# Editing an antibody Fv against a bacterial tyrosine phosphatase

The target was a protein-tyrosine-phosphatase from Planctomycetota, with a binding site formed by its N-terminus and nearby strands, loops and helix.

Target sequence: MAADAVCALFVCEGNRHRSPTAEKLYSATPGVAARSAGLSSLARVELTEELLAWADVVFVMEARLEKLVRRRFVLGEKRLICLKIPDDYQFMQPELITVLTERLVPHLGEPK

Starting Fv: VH: EVTLKESGPALVKPTQTLTLTCTFSGFSSSTFLILFGWIRQPPGKALEWLANIRTIHKKAYNPSLKNRLTISKDTSKNQVVLTMTNMDPVDTATYYCARLDKGSLAVWGQGTMVTVSS VL: DIQMTQSPSSLSASVGDRVTITCLASEDLRKFLAWYQQKPGKAPKLLIYATNILESGVPSRFSGSGSGTDYTLTISSLQPEDFATYYCQQGFDLYITFGGGTKVEIK

Co-folded model of the target and the binder:
């Protein structure tokens, strides 16, 4: 992993479908270090201050989730970007991959 | 088309502070995430890295110069600014702005020559 | 910080010659090594990154190899436009260092 890689953190509610799909989509992409988490206390990987400190940029799936992150955590100048992707998809569903790619390419480039 | 352009004084007196501005344009992705660096080259000598910045939390400085250097980035103005204090004639060099990506400097400005002389 | 030793400091060669430039690092770079070409009065131009990946638009006569601490730039058939100074650069960490440069002169 290059020391100059962009540390991208993807956040959804449960960390089961949307954010793990985004993480996997970029997992082999040169120049990007991808991780994911959820805001639910029952999330597969729960969002923490340590994960936020690691991130250069945070992608949240919904505006509601962005508001929750801003309320629960001290972000300083951390950039949060809302992807506006509803909780309507399964892990690695082709339609989810398509919409994630469309909305992430302007920020992270093409996934590998 | 991605461009980087350095601007600042051509002549600085010893002990003065140098302020250089790199103006960037043409990036198709978020410039908040772009890692920019400053490199200098004394006439006839090797390249020397000075500093780089992605965000206020991701900066690095050449250890031999770090007490003299300050780097900042303002994406709303499309600028990266380098300040170097206590200039000396040995600091005479061409100063370059560049983009760091994948461990390399893929895009360079044209450079600006700074002469330090009394 | 990582010390970079580049050799030779200069060389003269004829058009068509195979030219080899060596860069030695004080630590394992894990192949995060780049090569630059610089012509007089111009900014450096990236030729190769990650040891052996050619930057877009770079002629195929340029190639890179190496691992660990030892890296090599090769020009398989030197052309008149290749006279320049060449630099290696480590990008393993954020504290970038360059080699001292190799001036290539055409006979």
């Amino acid at each position: 992993m290059a020391a100059d890689a962009v540390c991208a953190l993807f956040v959804c509610e449960g960390n089961r479908h949307r954010s793990p799909t985004a993480e996997k989509l970029y997992s082999a992409t040169p120049g990007v270090a991808a991780r994911s988490a959820g805001l639910s206390s029952l999330a597969r990987v729960e969002l923490t201050e340590e994960l936020l400190a690691w991130a250069d940029v945070v992608f949240v799936m919904e505006a509601r989730l962005e508001k929750l992150v801003r309320r629960r955590f001290v972000l300083g100048e951390k950039r949060l970007i809302c992807l506006k992707i509803p909780d309507d998809y399964q892990f690695m569903q082709p339609e989810l991959i398509t919409v994630l790619t469309e909305r992430l390419v302007p920020h992270l480039g093409e996934p590998k | 088309e991605v461009t980087l352009k350095e601007s600042g004084p051509a002549l600085v007196k010893p002990t003065q502070t140098l302020t250089l501005t790199c103006t960037f344009s043409g990036f198709s992705s978020s410039t908040f995430l772009i890692l920019f660096g400053w490199i200098r080259q004394p006439p006839g000598k090797a390249l020397e890295w000075l500093a780089n910045i992605r965000t206020i939390h991701k900066k690095a400085y050449n250890p031999s110069l770090k007490n003299r250097l300050t780097i900042s980035k303002d994406t709303s103005k499309n600028q990266v600014v380098l300040t170097m204090t206590n200039m000396d004639p040995v600091d005479t060099a061409t100063y370059y702005c560049a983009r760091l990506d994948k461990g390399s400097l893929a895009v360079w400005g044209q450079g600006t020559m700074v002469t330090v002389s009394s | 910080d990582i010390q970079m030793t580049q050799s030779p400091s200069s060389l003269s060669a004829s058009v068509g010659d195979r030219v080899t430039i060596t860069c030695l690092a004080s630590e394992d770079l894990r192949k995060f090594l780049a090569w630059y070409q610089q012509k007089p009065g111009k900014a450096p131009k990236l030729l190769i990154y990650a040891t052996n990946i050619l930057e877009s638009g770079v002629p195929s006569r340029f190639s890179g190899s190496g691992s660990g601490t030892d890296y090599t730039l090769t020009i398989s058939s030197l052309q008149p436009e290749d006279f320049a100074t060449y630099y290696c650069q480590q990008g393993f960490d954020l504290y970038i260092t360059f080699g001292g440069g190799t001036k290539v002169e055409i006979k």

Numbering is sequential along each chain and follows no antibody scheme. The site included target Met1 to Cys7, Asp56, Val57, Phe59, Leu75 to Arg79, Ile81 and Pro106 to Leu108. All structures and effects on binding were judged from a computer model of the interface, and none was measured.

## Trial 1

The starting design, as the first parent sequence, received heavy-chain T55N, H57Y and K102N. Thr55 and His57 in CDR-H2 had no steady target contact, while Lys102 in CDR-H3 hydrogen-bonded through its backbone to target Asp4.

The set was predicted to be helpful and was carried forward. Asn55 hydrogen-bonded to target Asp56, and Tyr57 bonded to the backbone of target Glu77 while lying against target Lys78. Asn102 kept the backbone bond. The new CDR-H2 contacts offered a likely explanation, though no edit was tested alone.

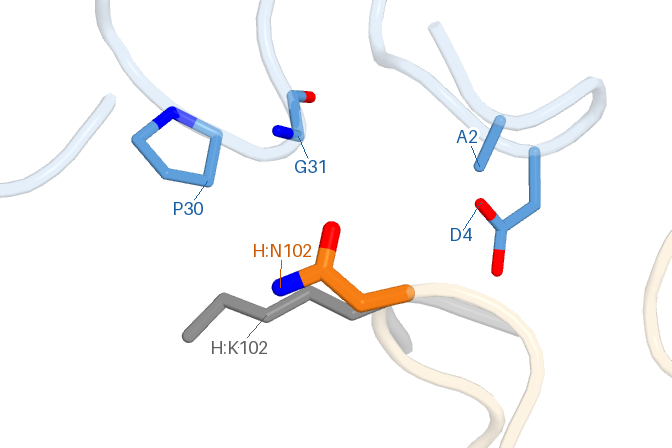
Heavy-chain K102N, with the old side chain gray, the new one orange, and target Ala2, Asp4, Pro30 and Gly31 blue. The close-ups each come from a single predicted structure, whose polar contacts are dashed; some don't hold up in repeat predictions, and the text doesn't count them.

## Trial 2

Heavy-chain S29F replaced a CDR-H1 serine that only grazed target Pro106 and His107.

The edit was predicted to be harmless but no improvement, so the parent sequence stayed. Phe29 rested on target Gly109, while heavy-chain Leu100 lost its contact with target Asp4. The gain and loss may have cancelled.

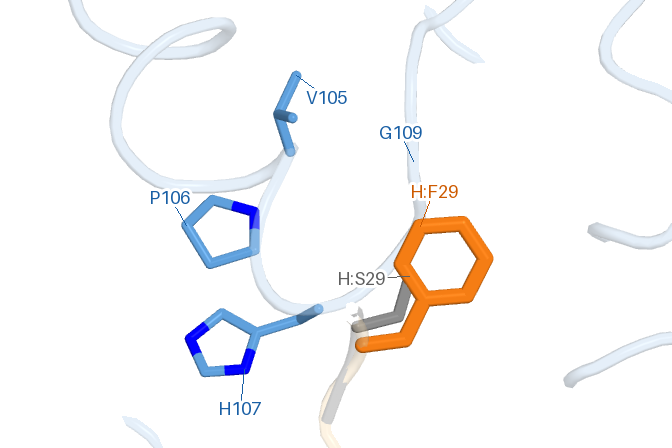
Heavy-chain S29F beside target Val105, Pro106, His107 and Gly109.

## Trial 3

Heavy-chain F32Y was paired with light-chain L29I. Phe32 in CDR-H1 lay against target Val57, Arg79 and Ile81, and Leu29 in CDR-L1 had no lasting target contact.

The pair, predicted to be helpful, entered the parent sequence. Tyr32 stayed against target Val57 and Arg79, gave up Ile81 and hydrogen-bonded to His107. Light-chain Ile29 still made no steady contact. The tyrosine probably mattered more, since it kept the ring and added a hydroxyl suited to a histidine partner, but its effect was not isolated.

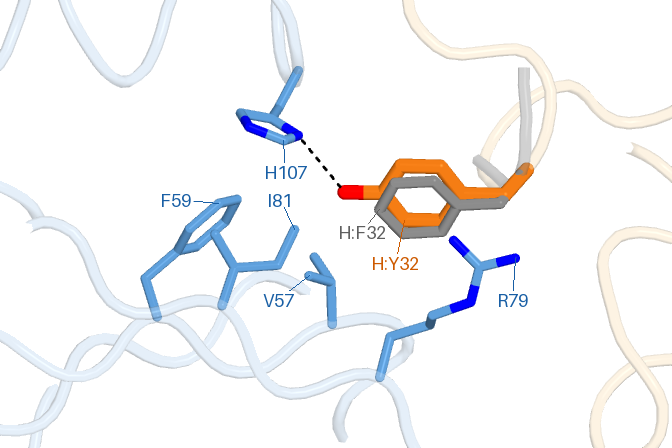
Heavy-chain F32Y among target Val57, Arg79, Ile81 and His107.

## Trial 4

The edits were heavy-chain S30N and I56V. Ser30 in CDR-H1 touched target His107, and Ile56 in CDR-H2 touched target Glu77.

Together they were predicted to be helpful, and both were kept. Asn30 and Val56 met the same partners as before, so the contacts did not explain the gain.

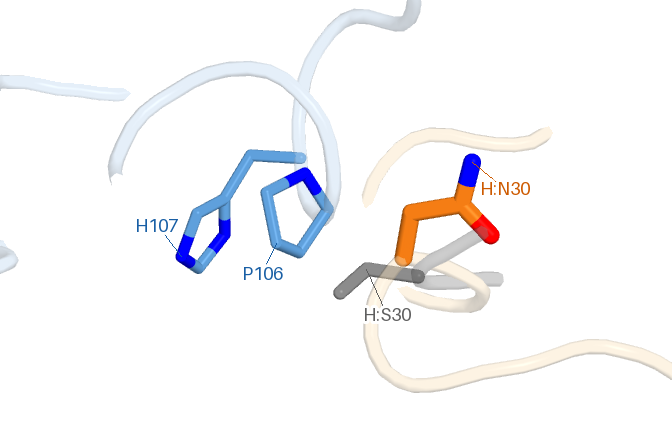
Heavy-chain S30N with target Pro106 and His107.

## Trial 5

Heavy-chain Y32N, L33Y and L35I all fell in CDR-H1. Tyr32 contacted target Val57, Arg79 and His107, Leu33 sat against target Val6, Asp56 and Val57, and Leu35 touched target Asp4.

The combination was predicted to be very harmful and was dropped. The variant could not be placed reliably on the target, leaving its contacts unknown. Removing one ring and crowding another into the neighbouring position may have spoiled the fit around target Val57.

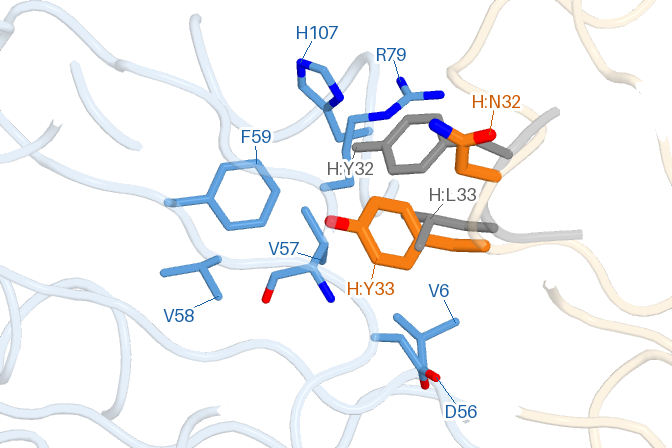
Heavy-chain L33Y and Y32N, overlaid on the parent sequence's pose, with target Val6, Asp56, Val57, Arg79 and His107.

## Trial 6

This trial combined heavy-chain L33V, R54D and N102K. Leu33 touched target Val6, Asp56 and Val57. Arg54 in CDR-H2 formed a salt bridge with target Asp56, leaned on Val6 and hydrogen-bonded to the backbone of Asp4 and Ala5. The backbone of heavy-chain Asn102 bonded to target Asp4.

These edits were predicted to be strongly harmful, and the parent sequence stood. No dependable binding geometry emerged. R54D was the main suspect, as it put a negative charge where a positive one had paired with target Asp56. Lys102 had already been accommodated in the starting design.

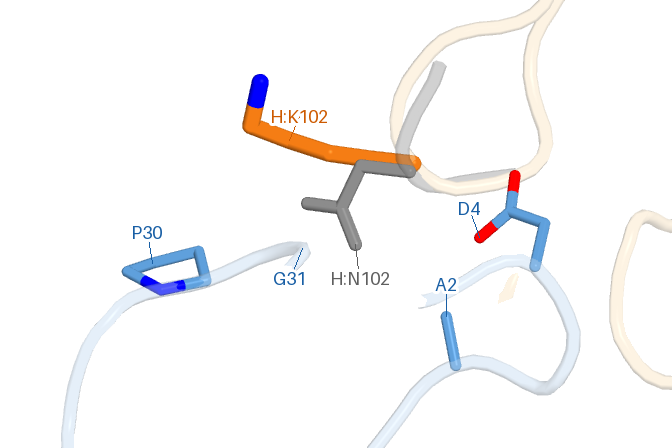
Heavy-chain N102K, overlaid on the parent sequence's pose, near target Ala2, Asp4, Pro30 and Gly31.

## Trial 7

Heavy-chain Y32W and N102R replaced the tyrosine bonded to target His107 and the asparagine whose backbone bonded to target Asp4.

The predicted effect was very harmful, so neither was kept. Trp32 lay against target Asp56, Val57 and Arg79 but made no bond to His107, which also lost contact with heavy-chain Asn30. Arg102 kept the backbone bond and reached target Pro30. Losing target His107 plausibly outweighed the added packing.

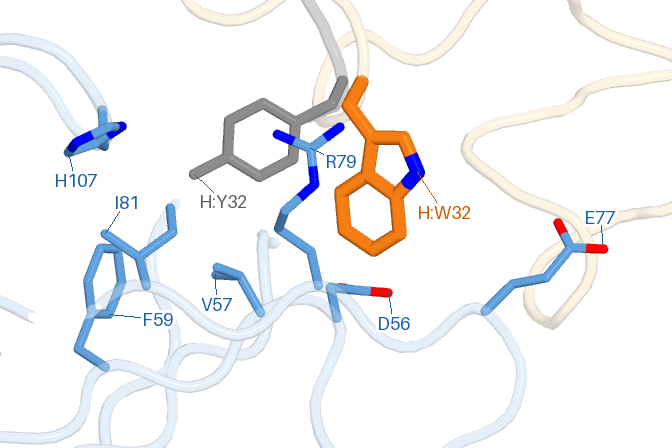
Heavy-chain Y32W with target Asp56, Val57, Arg79 and His107.

## Trial 8

Heavy-chain Y32D came with K58R. Tyr32 spanned target Val57, Arg79 and His107, and Lys58 in CDR-H2 formed a salt bridge with target Asp56.

Predicted to be severely harmful, the pair was discarded. Asp32 gained a salt bridge with target Arg79 but left Val57 and His107. Arg58 preserved its salt bridge and bonded to the backbone of target Trp54, while heavy-chain Leu33 lost target Asp56. A charge pair apparently could not replace the tyrosine's packing and hydrogen bond.

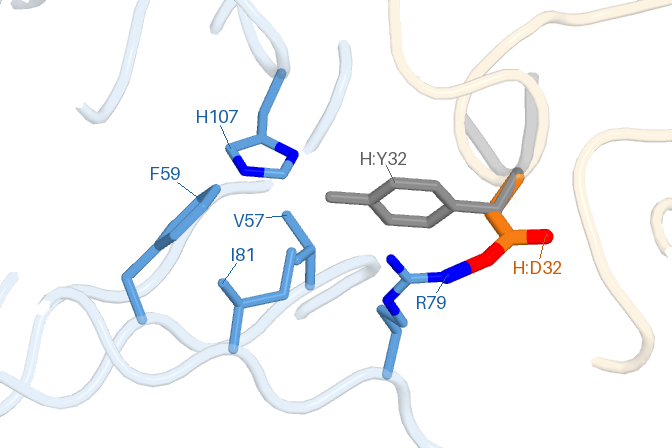
Heavy-chain Y32D with target Val57, Arg79 and His107.

## Trial 9

The edits were heavy-chain Y32F, Y57H and N102R. Tyr32 hydrogen-bonded to target His107, Tyr57 touched target Glu77 and bonded to its backbone, and the Asn102 backbone bonded to target Asp4.

The set was predicted to be very harmful and was not adopted. Phe32 retained target Val57 and Arg79 without His107, His57 had no stable contact, and Arg102 kept the backbone bond. Heavy-chain Asn30 gained a hydrogen bond to target His107, which seemingly did not make up for those the tyrosines had provided.

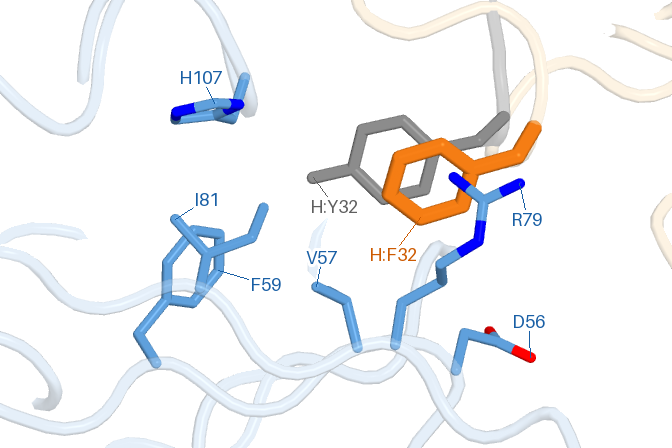
Heavy-chain Y32F near target Asp56, Val57, Arg79 and His107.

## Trial 10

Heavy-chain Y32F was combined with V56A. Tyr32 touched target Val57, Arg79 and His107, and Val56 rested on target Glu77.

This pair was predicted to be highly harmful, leaving the parent sequence unchanged. Phe32 packed against target Val57, Arg79 and Ile81 with no bond to His107, and Ala56 scarcely reached target Glu77. The missing hydroxyl, the reduced CDR-H2 packing or both could have been responsible.

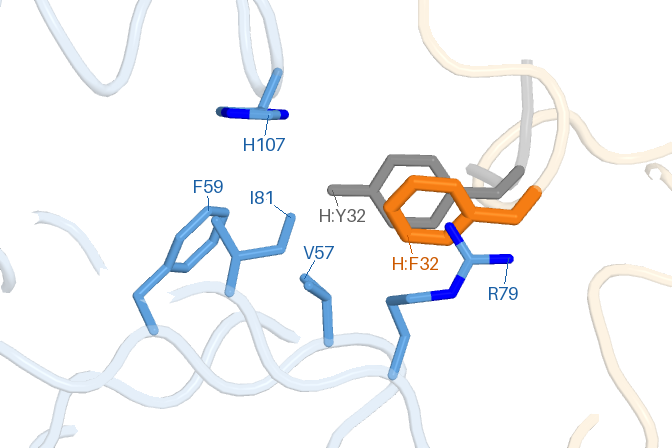
Heavy-chain Y32F among target Val57, Phe59, Arg79, Ile81 and His107.

## Trial 11

Heavy-chain Y57R and K58R altered neighbours in CDR-H2. Tyr57 lay against target Glu77 and bonded to its backbone, and Lys58 paired with target Asp56.

The edits were predicted to be harmful and were set aside. Arg57 lost the tyrosine's contacts and came close to target Lys78, where the like charges probably repelled. Arg58 kept the salt bridge and bonded to the backbone of target Trp54, while heavy-chain Leu33 again lost target Asp56.

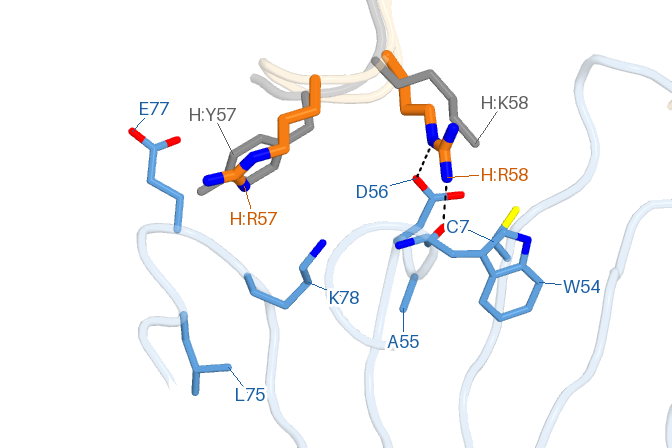
Heavy-chain K58R and Y57R with target Trp54, Asp56, Glu77 and Lys78.

## Trial 12

Heavy-chain L100I in CDR-H3 and light-chain L94S in CDR-L3 replaced leucines that both touched target Asp4.

The change was predicted to be harmless, with no real gain, and the parent sequence was retained. Ile100 only brushed target Asp4, as Ser94 did target Ala3. Heavy-chain Lys58 gained packing against target Asp56, and heavy-chain Arg54 lost its bond to the target Ala5 backbone. Nonpolar contact with the charged target Asp4 appeared to be worth little.

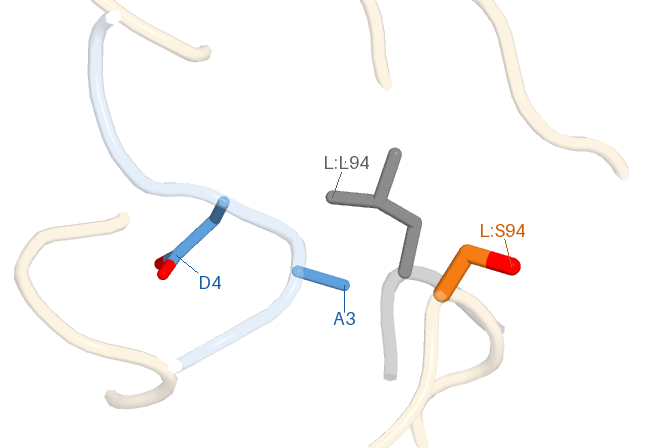
Light-chain L94S beside target Ala3 and Asp4.

## Trial 13

Light-chain D93T replaced a CDR-L3 aspartate in marginal contact with target Ala3.

This single edit was predicted to be helpful and joined the parent sequence. Thr93 made the same glancing contact, so the contacts gave no explanation. Removing a negative charge in the neighbourhood of target Asp4 was one possible reason.

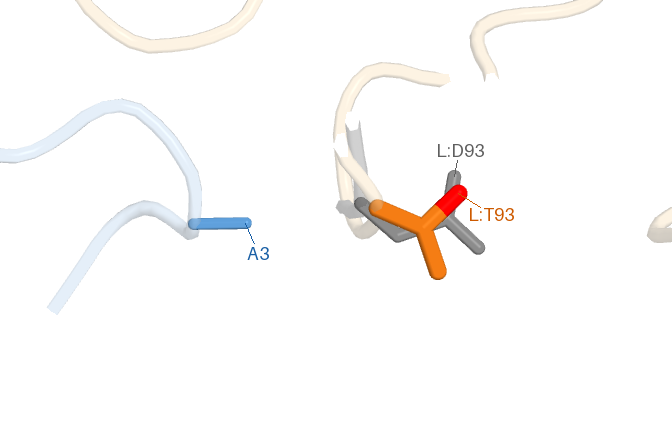
Light-chain D93T beside target Ala3.

## Trial 14

Heavy-chain Y32A and N55E replaced residues that hydrogen-bonded to target His107 and Asp56, respectively.

The pair was predicted to be very harmful and was rejected. Ala32 touched only target Arg79, and Glu55 put a negative charge near target Asp56. Heavy-chain Leu33 and Val56 lost target Asp56 and Glu77, respectively, although heavy-chain Asn30 gained hydrogen bonds to target Pro106 and His107. Lost packing and charge repulsion probably both contributed.

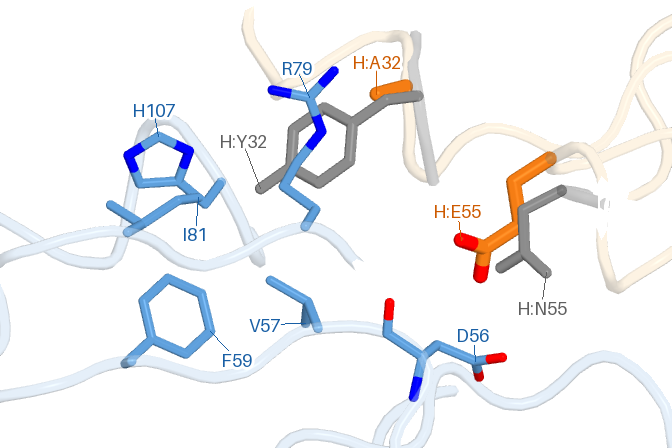
Heavy-chain Y32A and N55E with target Asp56, Val57, Arg79 and His107.

## Trial 15

Heavy-chain N30S, Y32F and L100I were made together. Asn30 touched target His107 and bonded to its backbone, Tyr32 bonded to the same histidine, and Leu100 lay against target Asp4.

The combination was predicted to be strongly harmful and was not kept. Ser30 hydrogen-bonded to target His107, Phe32 traded that histidine for target Ile81, and Ile100 hardly met target Asp4. Heavy-chain Asn102 gained a bond to the target Gly31 backbone. Since L100I had been tolerated in trial 12, the CDR-H1 edits were the likelier cause.

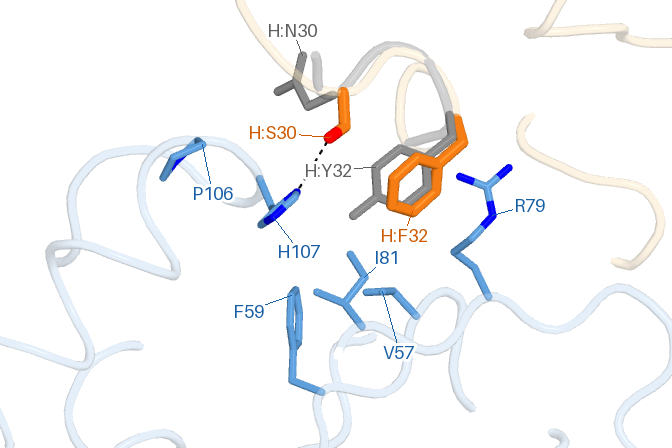
Heavy-chain Y32F and N30S with target Val57, Arg79, Ile81, Pro106 and His107.

## The resulting design

The best design came from trial 13 and was predicted to bind far better than the start, with a confidently modelled interface. It carried heavy-chain S30N, F32Y, T55N, I56V, H57Y and K102N, plus light-chain L29I and D93T.

Final Fv: VH: EVTLKESGPALVKPTQTLTLTCTFSGFSSNTYLILFGWIRQPPGKALEWLANIRNVYKKAYNPSLKNRLTISKDTSKNQVVLTMTNMDPVDTATYYCARLDNGSLAVWGQGTMVTVSS VL: DIQMTQSPSSLSASVGDRVTITCLASEDIRKFLAWYQQKPGKAPKLLIYATNILESGVPSRFSGSGSGTDYTLTISSLQPEDFATYYCQQGFTLYITFGGGTKVEIK

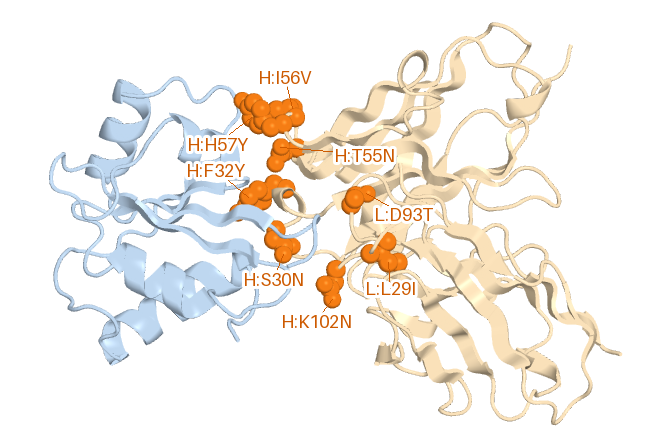
The whole final complex, with the target pale blue, the binder pale orange and side chains that differ from the start as orange spheres.

## What this target wants from a binder

The predictions favored tyrosine at heavy-chain position 32, with its ring against target Val57 and Arg79 and a hydrogen bond to His107. Every variant that replaced it fared far worse, although each also carried other edits. Beside it, heavy-chain Asn30 met target His107, and heavy-chain Leu33 supplied aliphatic packing against target Val6 and Val57.

Around target Asp56, the predictions favored positive charges and hydrogen-bond donors, provided by heavy-chain Arg54, Asn55 and Lys58. Heavy-chain Val56 and Tyr57 covered the target loop at Glu77 and Lys78. Target Asp4 was held by the backbone of heavy-chain residues 102 and 103, and the leucines at heavy-chain 100 and light-chain 94 tolerated change. At light-chain 93, neutral threonine was preferred to aspartate.

The predictions disfavored variants that lost heavy-chain Tyr32, placed acids at heavy-chain 54 or 55 near target Asp56, or put a positive charge at heavy-chain 57 near target Lys78.